# Substitutions in a minibinder against a Flavobacteriales carboxypeptidase regulatory-like domain

A tyrosine stands out from one strand of this target, its ring met by a valine, an arginine and a tryptophan of the starting binder. The target is a carboxypeptidase regulatory-like domain-containing protein from a Flavobacteriales bacterium, and the binder is an 85-residue helical miniprotein. All structures and binding outcomes here were computed, and none has been measured.

Target sequence: MKSILAITLMLLTISACKKEGTGGKATITGHIKHHEVHIPEAEVFIKYGATELPGTSASDYDDQSVASPGDGHYEFEGLNKGDYYVYSTGYDSTISEIVLGGTPVKIKKKSEIIEIDIPVTE

Starting binder: QQQQRQQLQQEFREKFLRIFQEYEAAGVENKEAEQELLRLLREGYQNPELRAEYREGVREMWEAFAAARRRALRRRKRRAAAASQ

This is the structural model for those sequences.
């Protein structure tokens, strides 16, 4: 009886340990935009389990990608459900200025593909 | 007037380079240097005394800063992966 209870409790804790981060099937994708201008090669950061800007340092985030060189497209794959904050810094060549900004993202479904643009400004 | 503006711009570039060298040496562990570099890059846009002459160099400074951040993050990921073995 004790061994069965321990196995049952272990299975429940394993099932309950899924949290924000990698190991899932969801995707966050989109473009880095300053108004209607796409920002190519922008840095894009993601913080797992955040609903507000965690900070402006690279070490405040869990992972990074780089927006595409053509149209400023970014992607974070293999995510679990939950709350995320995506943050980007880049250079807007149309005005010769540094831009930055971010947005919270909530993944509600295990296999969801969320398309959301990251708004940036000088 | 013009010389004072040029002197301010030169001092600003020298400050950026000094802090950039500190950041490259320490990587992601020197958050103060990283945040100061980002602040300096954006201050050039927001400071009317710096704006006109400064904008020519901001792209290069941004590219150097962003590349340094990417290198630092790759090093951190490698260390984290090695430590988990």
């Amino acid at each position: 009886m004790k061994s069965i209870l321990a196995i049952t409790l272990m299975l429940l804790t394993i099932s309950a340990c899924k949290k924000e981060g990698t190991g899932g099937k969801a995707t966050i994708t989109g473009h880095i935009k300053h108004h209607e201008v796409h920002i190519p090669e922008a840095e894009v950061f993601i913080k797992y389990g955040a609903t507000e800007l965690p900070g402006t340092s690279a070490s405040d985030y869990d992972d990074q990608s780089v927006a595409s060189p053509g149209d400023g497209h970014y992607e974070f794959e293999g995510l679990n459900k939950g709350d995320y904050y995506v943050y980007s810094t880049g250079y807007d060549s149309t005005i010769s200025e540094i831009v930055l900004g971010g947005t919270p993202v909530k993944i509600k479904k295990k296999s969801e593909i969320i398309e959301i643009d990251i708004p940036v400004t000088e | 007037q013009q010389q004072q503006r040029q002197q301010l711009q030169q001092e600003f570039r020298e400050k950026f380079l000094r802090i950039f060298q500190e950041y490259e040496a320490a990587g992601v562990e020197n958050k103060e240097a990283e945040q100061e570099l980002l602040r300096l890059l954006r201050e050039g846009y927001q400071n009317p005394e710096l704006r006109a002459e400064y904008r020519e160099g901001v792209r290069e400074m941004w590219e150097a800063f962003a590349a340094a951040r990417r290198r630092a993050l790759r090093r951190r990921k490698r260390r984290a992966a090695a430590a988990s073995q």

Binder helix 4 lay across the target's strands, from target Y91 to target D63, while helix 2 ran from target S57 to target I98 and L100. Each step altered the incumbent, the best design so far, and was compared with it. Substitutions were kept only where stated.

## Step 1: R69M and R76E

Predicted affinity with R69M and R76E was severely compromised, and no reliable complex emerged. Binder R69, on helix 4, had formed a salt bridge with target E43, hydrogen-bonded to target T89 and the T56 backbone, and rested against target F45 and A58. Methionine cannot supply that charge or donate those bonds. Binder R76 had only grazed the target, making R69M the likelier cause.

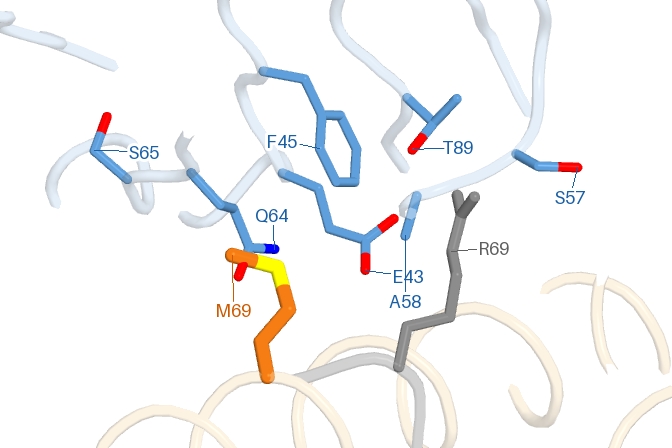
R69M overlaid on the earlier pose near target E43, F45 and T89, with the old side chain gray, the new one orange and target residues blue. Dashes in these pictures mark polar contacts in a single prediction; some don't hold up in repeat predictions, and the text doesn't count them.

## Step 2: R55P and L73K

According to the prediction, R55P with L73K made the binder far worse at holding the target. Binder R55, on helix 3, had touched target S96, and L73, on helix 4, had touched target Q64. The variant had no dependable pose. Proline may have distorted the helix, or lysine may have been a poor substitute for a nonpolar contact.

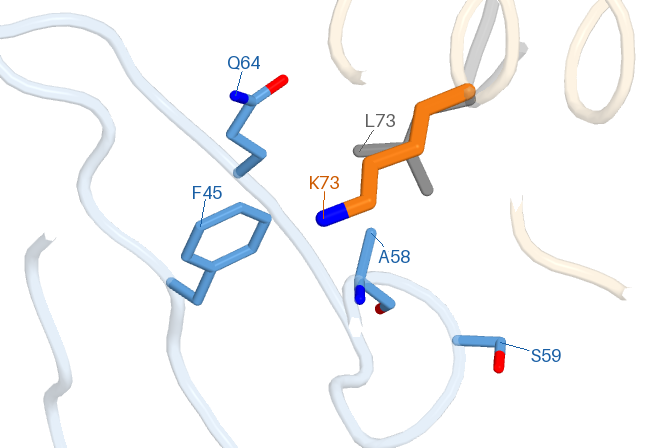
L73K overlaid on the earlier pose near target F45 and Q64.

## Step 3: L73Y

For modelled binding, L73Y was very harmful. The tyrosine kept leucine's contact with target Q64 and added a hydrogen bond to target D63, but the whole binder shifted. Binder K31 lost its salt bridge to target D60, and both binder K31 and E34 left target S57. Accommodating the new bond may have cost helix 2 its hold.

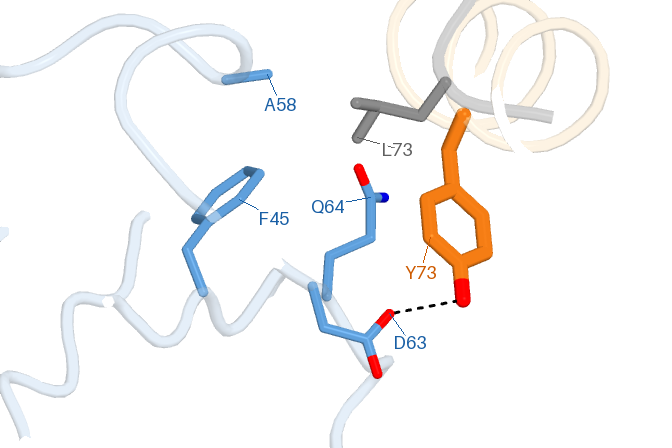
L73Y with target F45, A58, D63 and Q64.

## Step 4: W62R and K77Y

W62R and K77Y together weakened predicted binding drastically, leaving no credible pose. Both sit on helix 4. Binder W62 had covered target E43, T89, G90, Y91 and I98, a broad patch suited to a flat ring, and binder K77 had paired with target D63. Losing either the ring or the charge could account for the result.

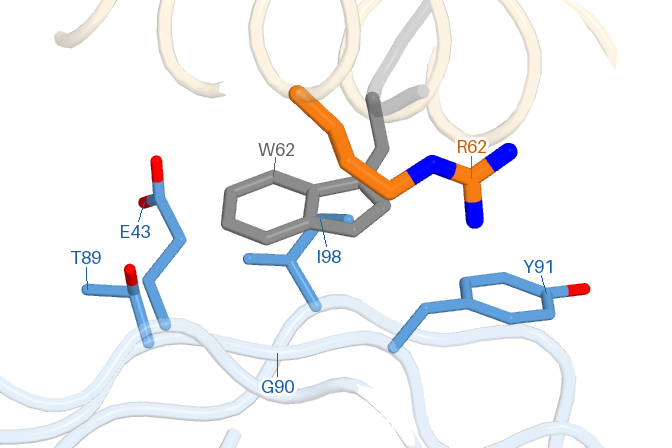
W62R overlaid on the earlier pose near target T89, G90, Y91 and I98.

## Step 5: Q35M

With Q35M, computed affinity fell sharply. On helix 2, the glutamine had only brushed target T56 and S57, and methionine brushed T56 alone. Nearby, binder L38 and R42 lost target L100, although binder L73 gained target F45. These modest changes did not clearly explain so large a drop.

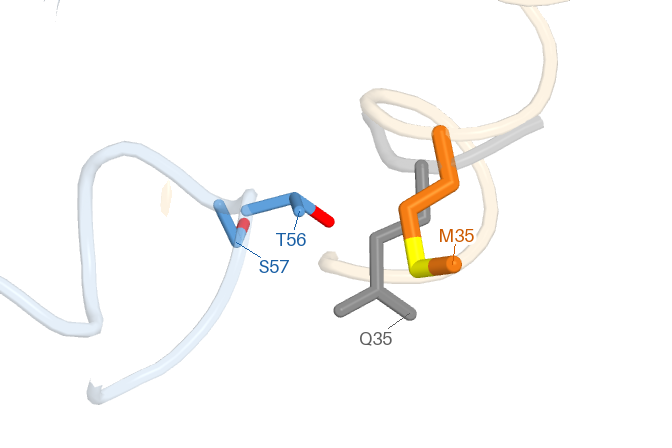
Q35M beside target T56 and S57.

## Step 6: K77D

The model had K77D holding the target far less well, with no trustworthy placement. Binder K77 had formed a salt bridge with target D63, next to target D62. Aspartate probably turned attraction to this acidic stretch into repulsion.

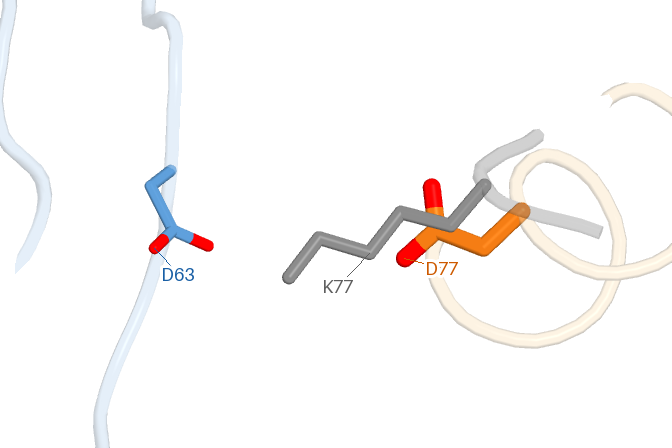
K77D overlaid on the earlier pose beside target D63.

## Step 7: K77E

K77E did great harm to predicted binding and again gave no convincing complex. Glutamate reaches farther than aspartate but would also face target D63 with a like charge. The two results pointed to charge, more than length, as the problem.

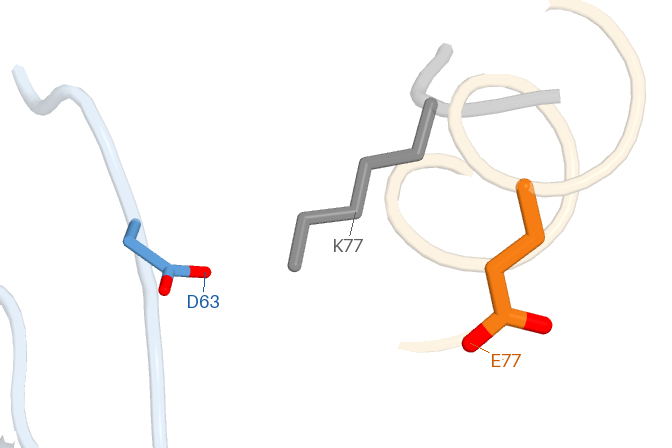
K77E overlaid on the earlier pose beside target D63.

## Step 8: K31L and R69E

The expected effect of K31L with R69E was to weaken binding greatly, and the binder could not be placed reliably. Leucine removed the charge that paired binder K31, on helix 2, with target D60. Glutamate put an acid where binder R69 had paired with target E43. Both plausibly hurt, though their shares could not be separated.

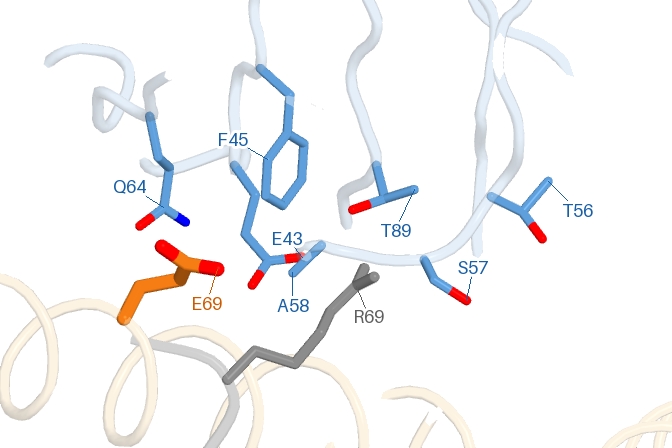
R69E overlaid on the earlier pose near target E43, F45 and T56.

## Step 9: L38I and R59I

Predicted affinity was badly compromised by L38I and R59I. On helix 4, isoleucine still touched target Y91 as binder R59 had. On helix 2, binder I38 lost leucine's contact with target L100, and binder R42 lost L100 too. Isoleucine branches closer to the backbone and may have fitted this spot poorly, but neither substitution was tested alone.

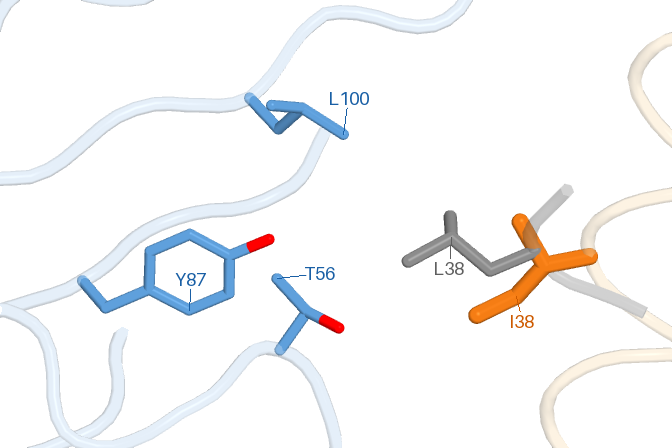
L38I with target T56, Y87 and L100.

## Step 10: V58N

According to the prediction, V58N made the binder better at holding the target. Near the start of helix 4, valine had rested against target Y91 and I98. Asparagine still lay against Y91 and now hydrogen-bonded to it and to the target S96 backbone. Binder Q35 also gained a hydrogen bond to target T56. The small amide seems to have satisfied polar groups that valine could not, and this design became the incumbent.

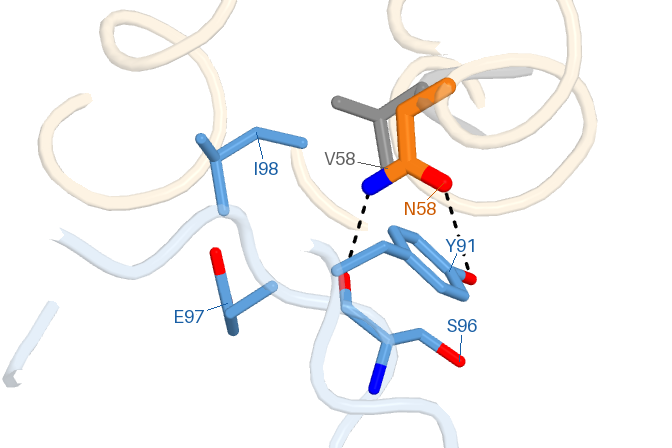
V58N among target Y91, S96, E97 and I98.

## Step 11: N30L

For computed binding, N30L was highly damaging, and no dependable pose remained. Binder N30, in the loop before helix 2, had made no lasting target contact, so the contacts offered no explanation. Asparagine often caps the start of a helix, and that role may have been lost.

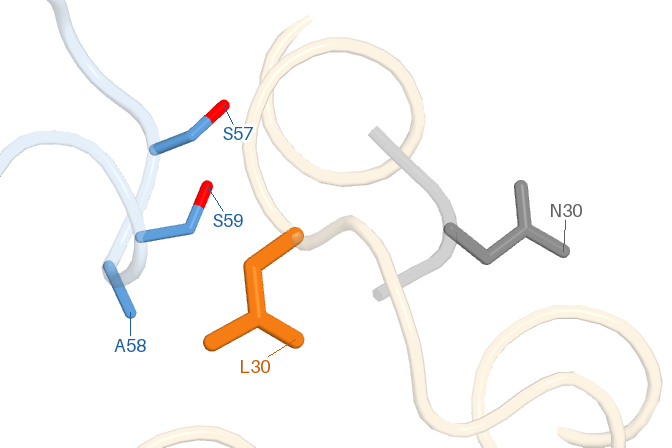
N30L overlaid on the earlier pose near target S57, A58 and S59.

## Step 12: A66V

A66V weakened predicted binding. Valine touched target E43 from helix 4, as alanine had, and some new packing appeared elsewhere. However, binder E34 and Q35 lost hydrogen bonds to target S57 and T56 respectively, and binder R55 lost a salt bridge to target E97. The extra bulk may have nudged the binder away from these partners.

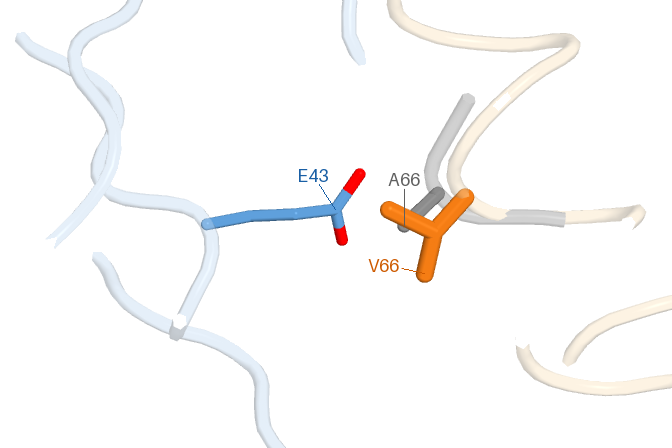
A66V against target E43.

## Step 13: R76E

Modelled affinity was essentially unaltered by R76E, and the incumbent stayed. Binder R76, on helix 4, had by now been hydrogen-bonding to the backbone of target S59 and Y61. Glutamate made no steady contact, while binder R51 gained a salt bridge to target E97, perhaps in compensation. This tolerance cast further suspicion on R69M in step 1, although the background differed.

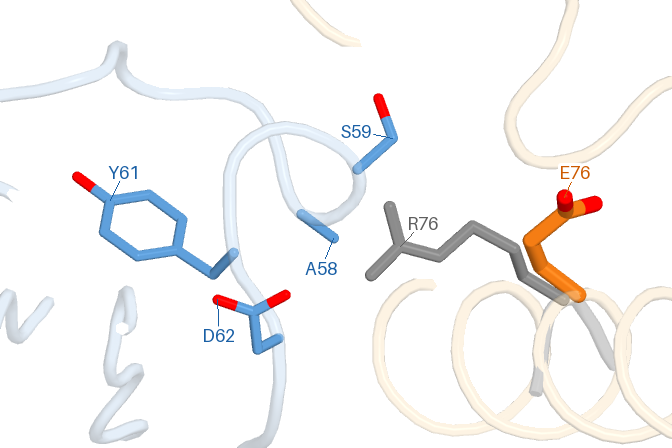
R76E near target S59, Y61 and D62.

## Step 14: Y45R and G57E

With Y45R and G57E, the binder was predicted to hold the target much less well, and it found no credible pose. Binder Y45, on helix 2, had lain against target E97, so arginine might have offered a charge pair, at the price of the ring. Binder G57 had no steady contact, but its flexibility may have served the loop before helix 4. Either change could have been responsible.

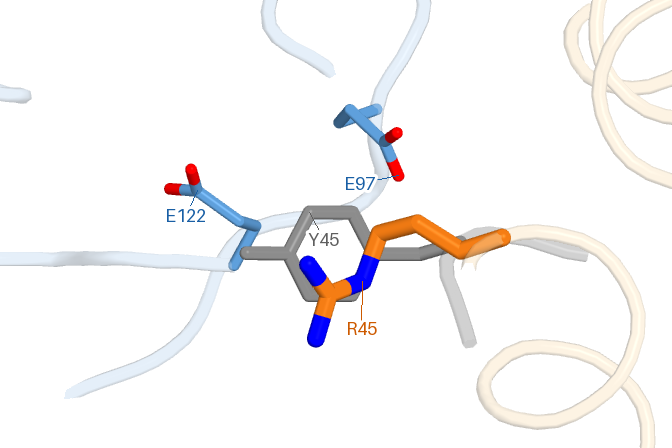
Y45R near target E97 and E122.

## Step 15: L38K and A66G

L38K with A66G was very detrimental to modelled binding, giving no reliable complex. Lysine put a charge where binder L38 had met the nonpolar target L100. Glycine removed the methyl with which binder A66 had touched target E43, and it also tends to loosen helices. Both may have contributed.

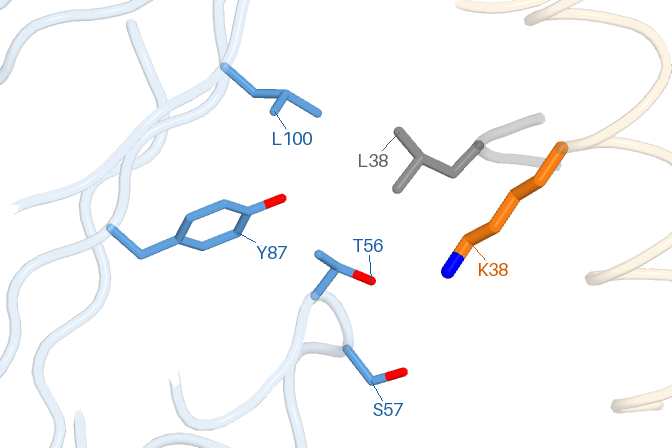
L38K overlaid on the earlier pose near target Y87 and L100.

## Step 16: Y45F and K77R

Y45F and K77R greatly weakened computed binding. Binder R77 kept the salt bridge to target D63. Binder F45, lacking tyrosine's hydroxyl, traded target E97 for Y91, S96 and I98, and binder E34 and Q35 lost their hydrogen bonds to target S57 and T56. Even conservative changes apparently disturbed distant contacts, though which one did so was unclear.

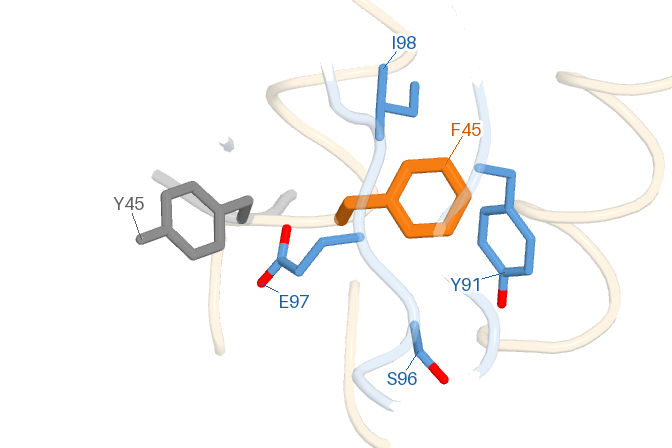
Y45F with target Y91, S96, E97 and I98, the old binder overlaid on the new pose.

## Step 17: E34L and R76Q

Predicted affinity dropped steeply with E34L and R76Q, and no convincing pose was found. Binder E34, on helix 2, had hydrogen-bonded to target S57 and the A58 backbone, which a leucine side chain cannot do. Binder R76 had bonded to the backbone of target S59 and Y61, but it was dispensable in step 13, so E34L was the stronger suspect.

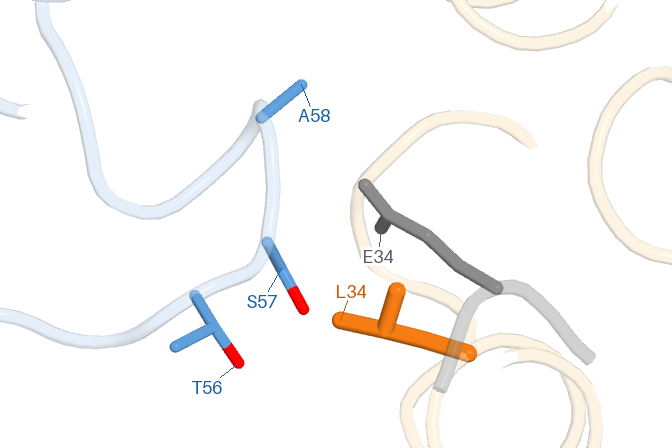
E34L overlaid on the earlier pose near target T56, S57 and A58.

## Step 18: L73F and R78K

The prediction had L73F with R78K holding the target better, and both joined V58N in the new incumbent. Binder L73 had touched target D63 and Q64, whereas phenylalanine also reached target F45, A58, Y61 and D62. Neither residue at binder position 78, farther along helix 4, made steady contact. The ring was therefore the likelier source of the gain, though it was not isolated. Tyrosine may have fared differently in step 3 because its hydroxyl needed a partner, but the background also differed.

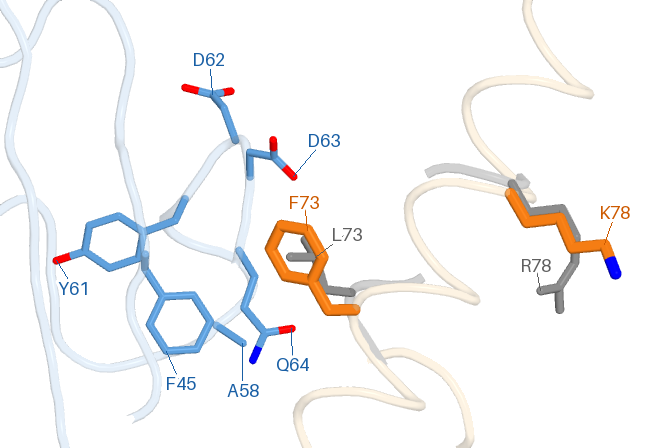
L73F and R78K, with target F45, A58, Y61, D62, D63 and Q64.

## Step 19: R69V and R76M

For predicted binding, R69V with R76M was severely harmful, leaving no trustworthy pose. Valine could replace neither binder R69's salt bridge to target E43 nor its bond to the target T56 backbone. Methionine gave up binder R76's bond to the target Y61 backbone. Every replacement of R69 had lost the pose, although always alongside another substitution.

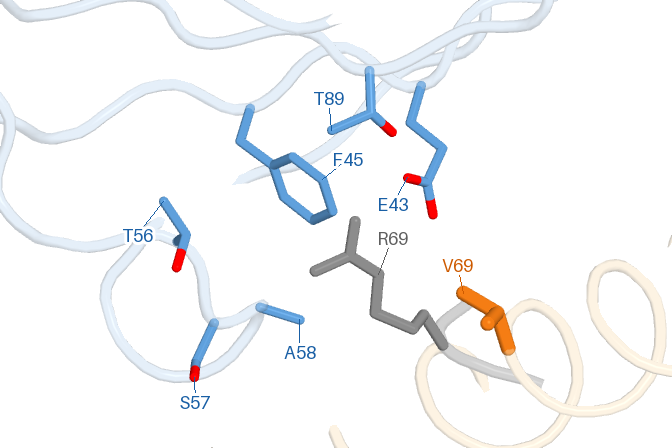
R69V overlaid on the earlier pose near target E43, F45 and T56.

## The resulting design

The best design overall came from step 18 and carried V58N, L73F and R78K. It had a confidently modelled interface and was predicted to bind far better than the start.

Final binder: QQQQRQQLQQEFREKFLRIFQEYEAAGVENKEAEQELLRLLREGYQNPELRAEYREGNREMWEAFAAARRRAFRRRKKRAAAASQ

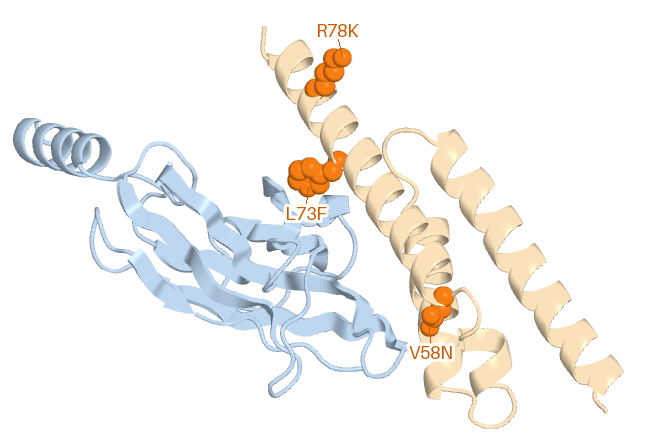
The whole final complex, with the target pale blue, the binder pale orange and the side chains that differ from the start as orange spheres.

## What this target wants from a binder

The predictions favored positive charges facing the target's acids. The clearest case was binder K77 opposite target D63, with less direct support for binder R69 at target E43 and binder K31 at target D60.

Between those charges, they favored close packing: phenylalanine at binder position 73 beside target F45, and a small alanine at 66. Binder W62 over target G90, Y91 and I98, L38 against target L100, and Y45 against target E97 also looked worth keeping, though each was changed only in pairs.

Polar target groups were best met by hydrogen-bonding side chains, with binder N58 at target Y91 and S96, and binder E34 and Q35 along target T56 to A58. Binder position 76 tolerated a charge reversal.

The predictions argued against acids at binder position 77, tyrosine at 73, valine at 66, and nonpolar replacements for Q35 or N30, even though N30 made no steady contact with the target.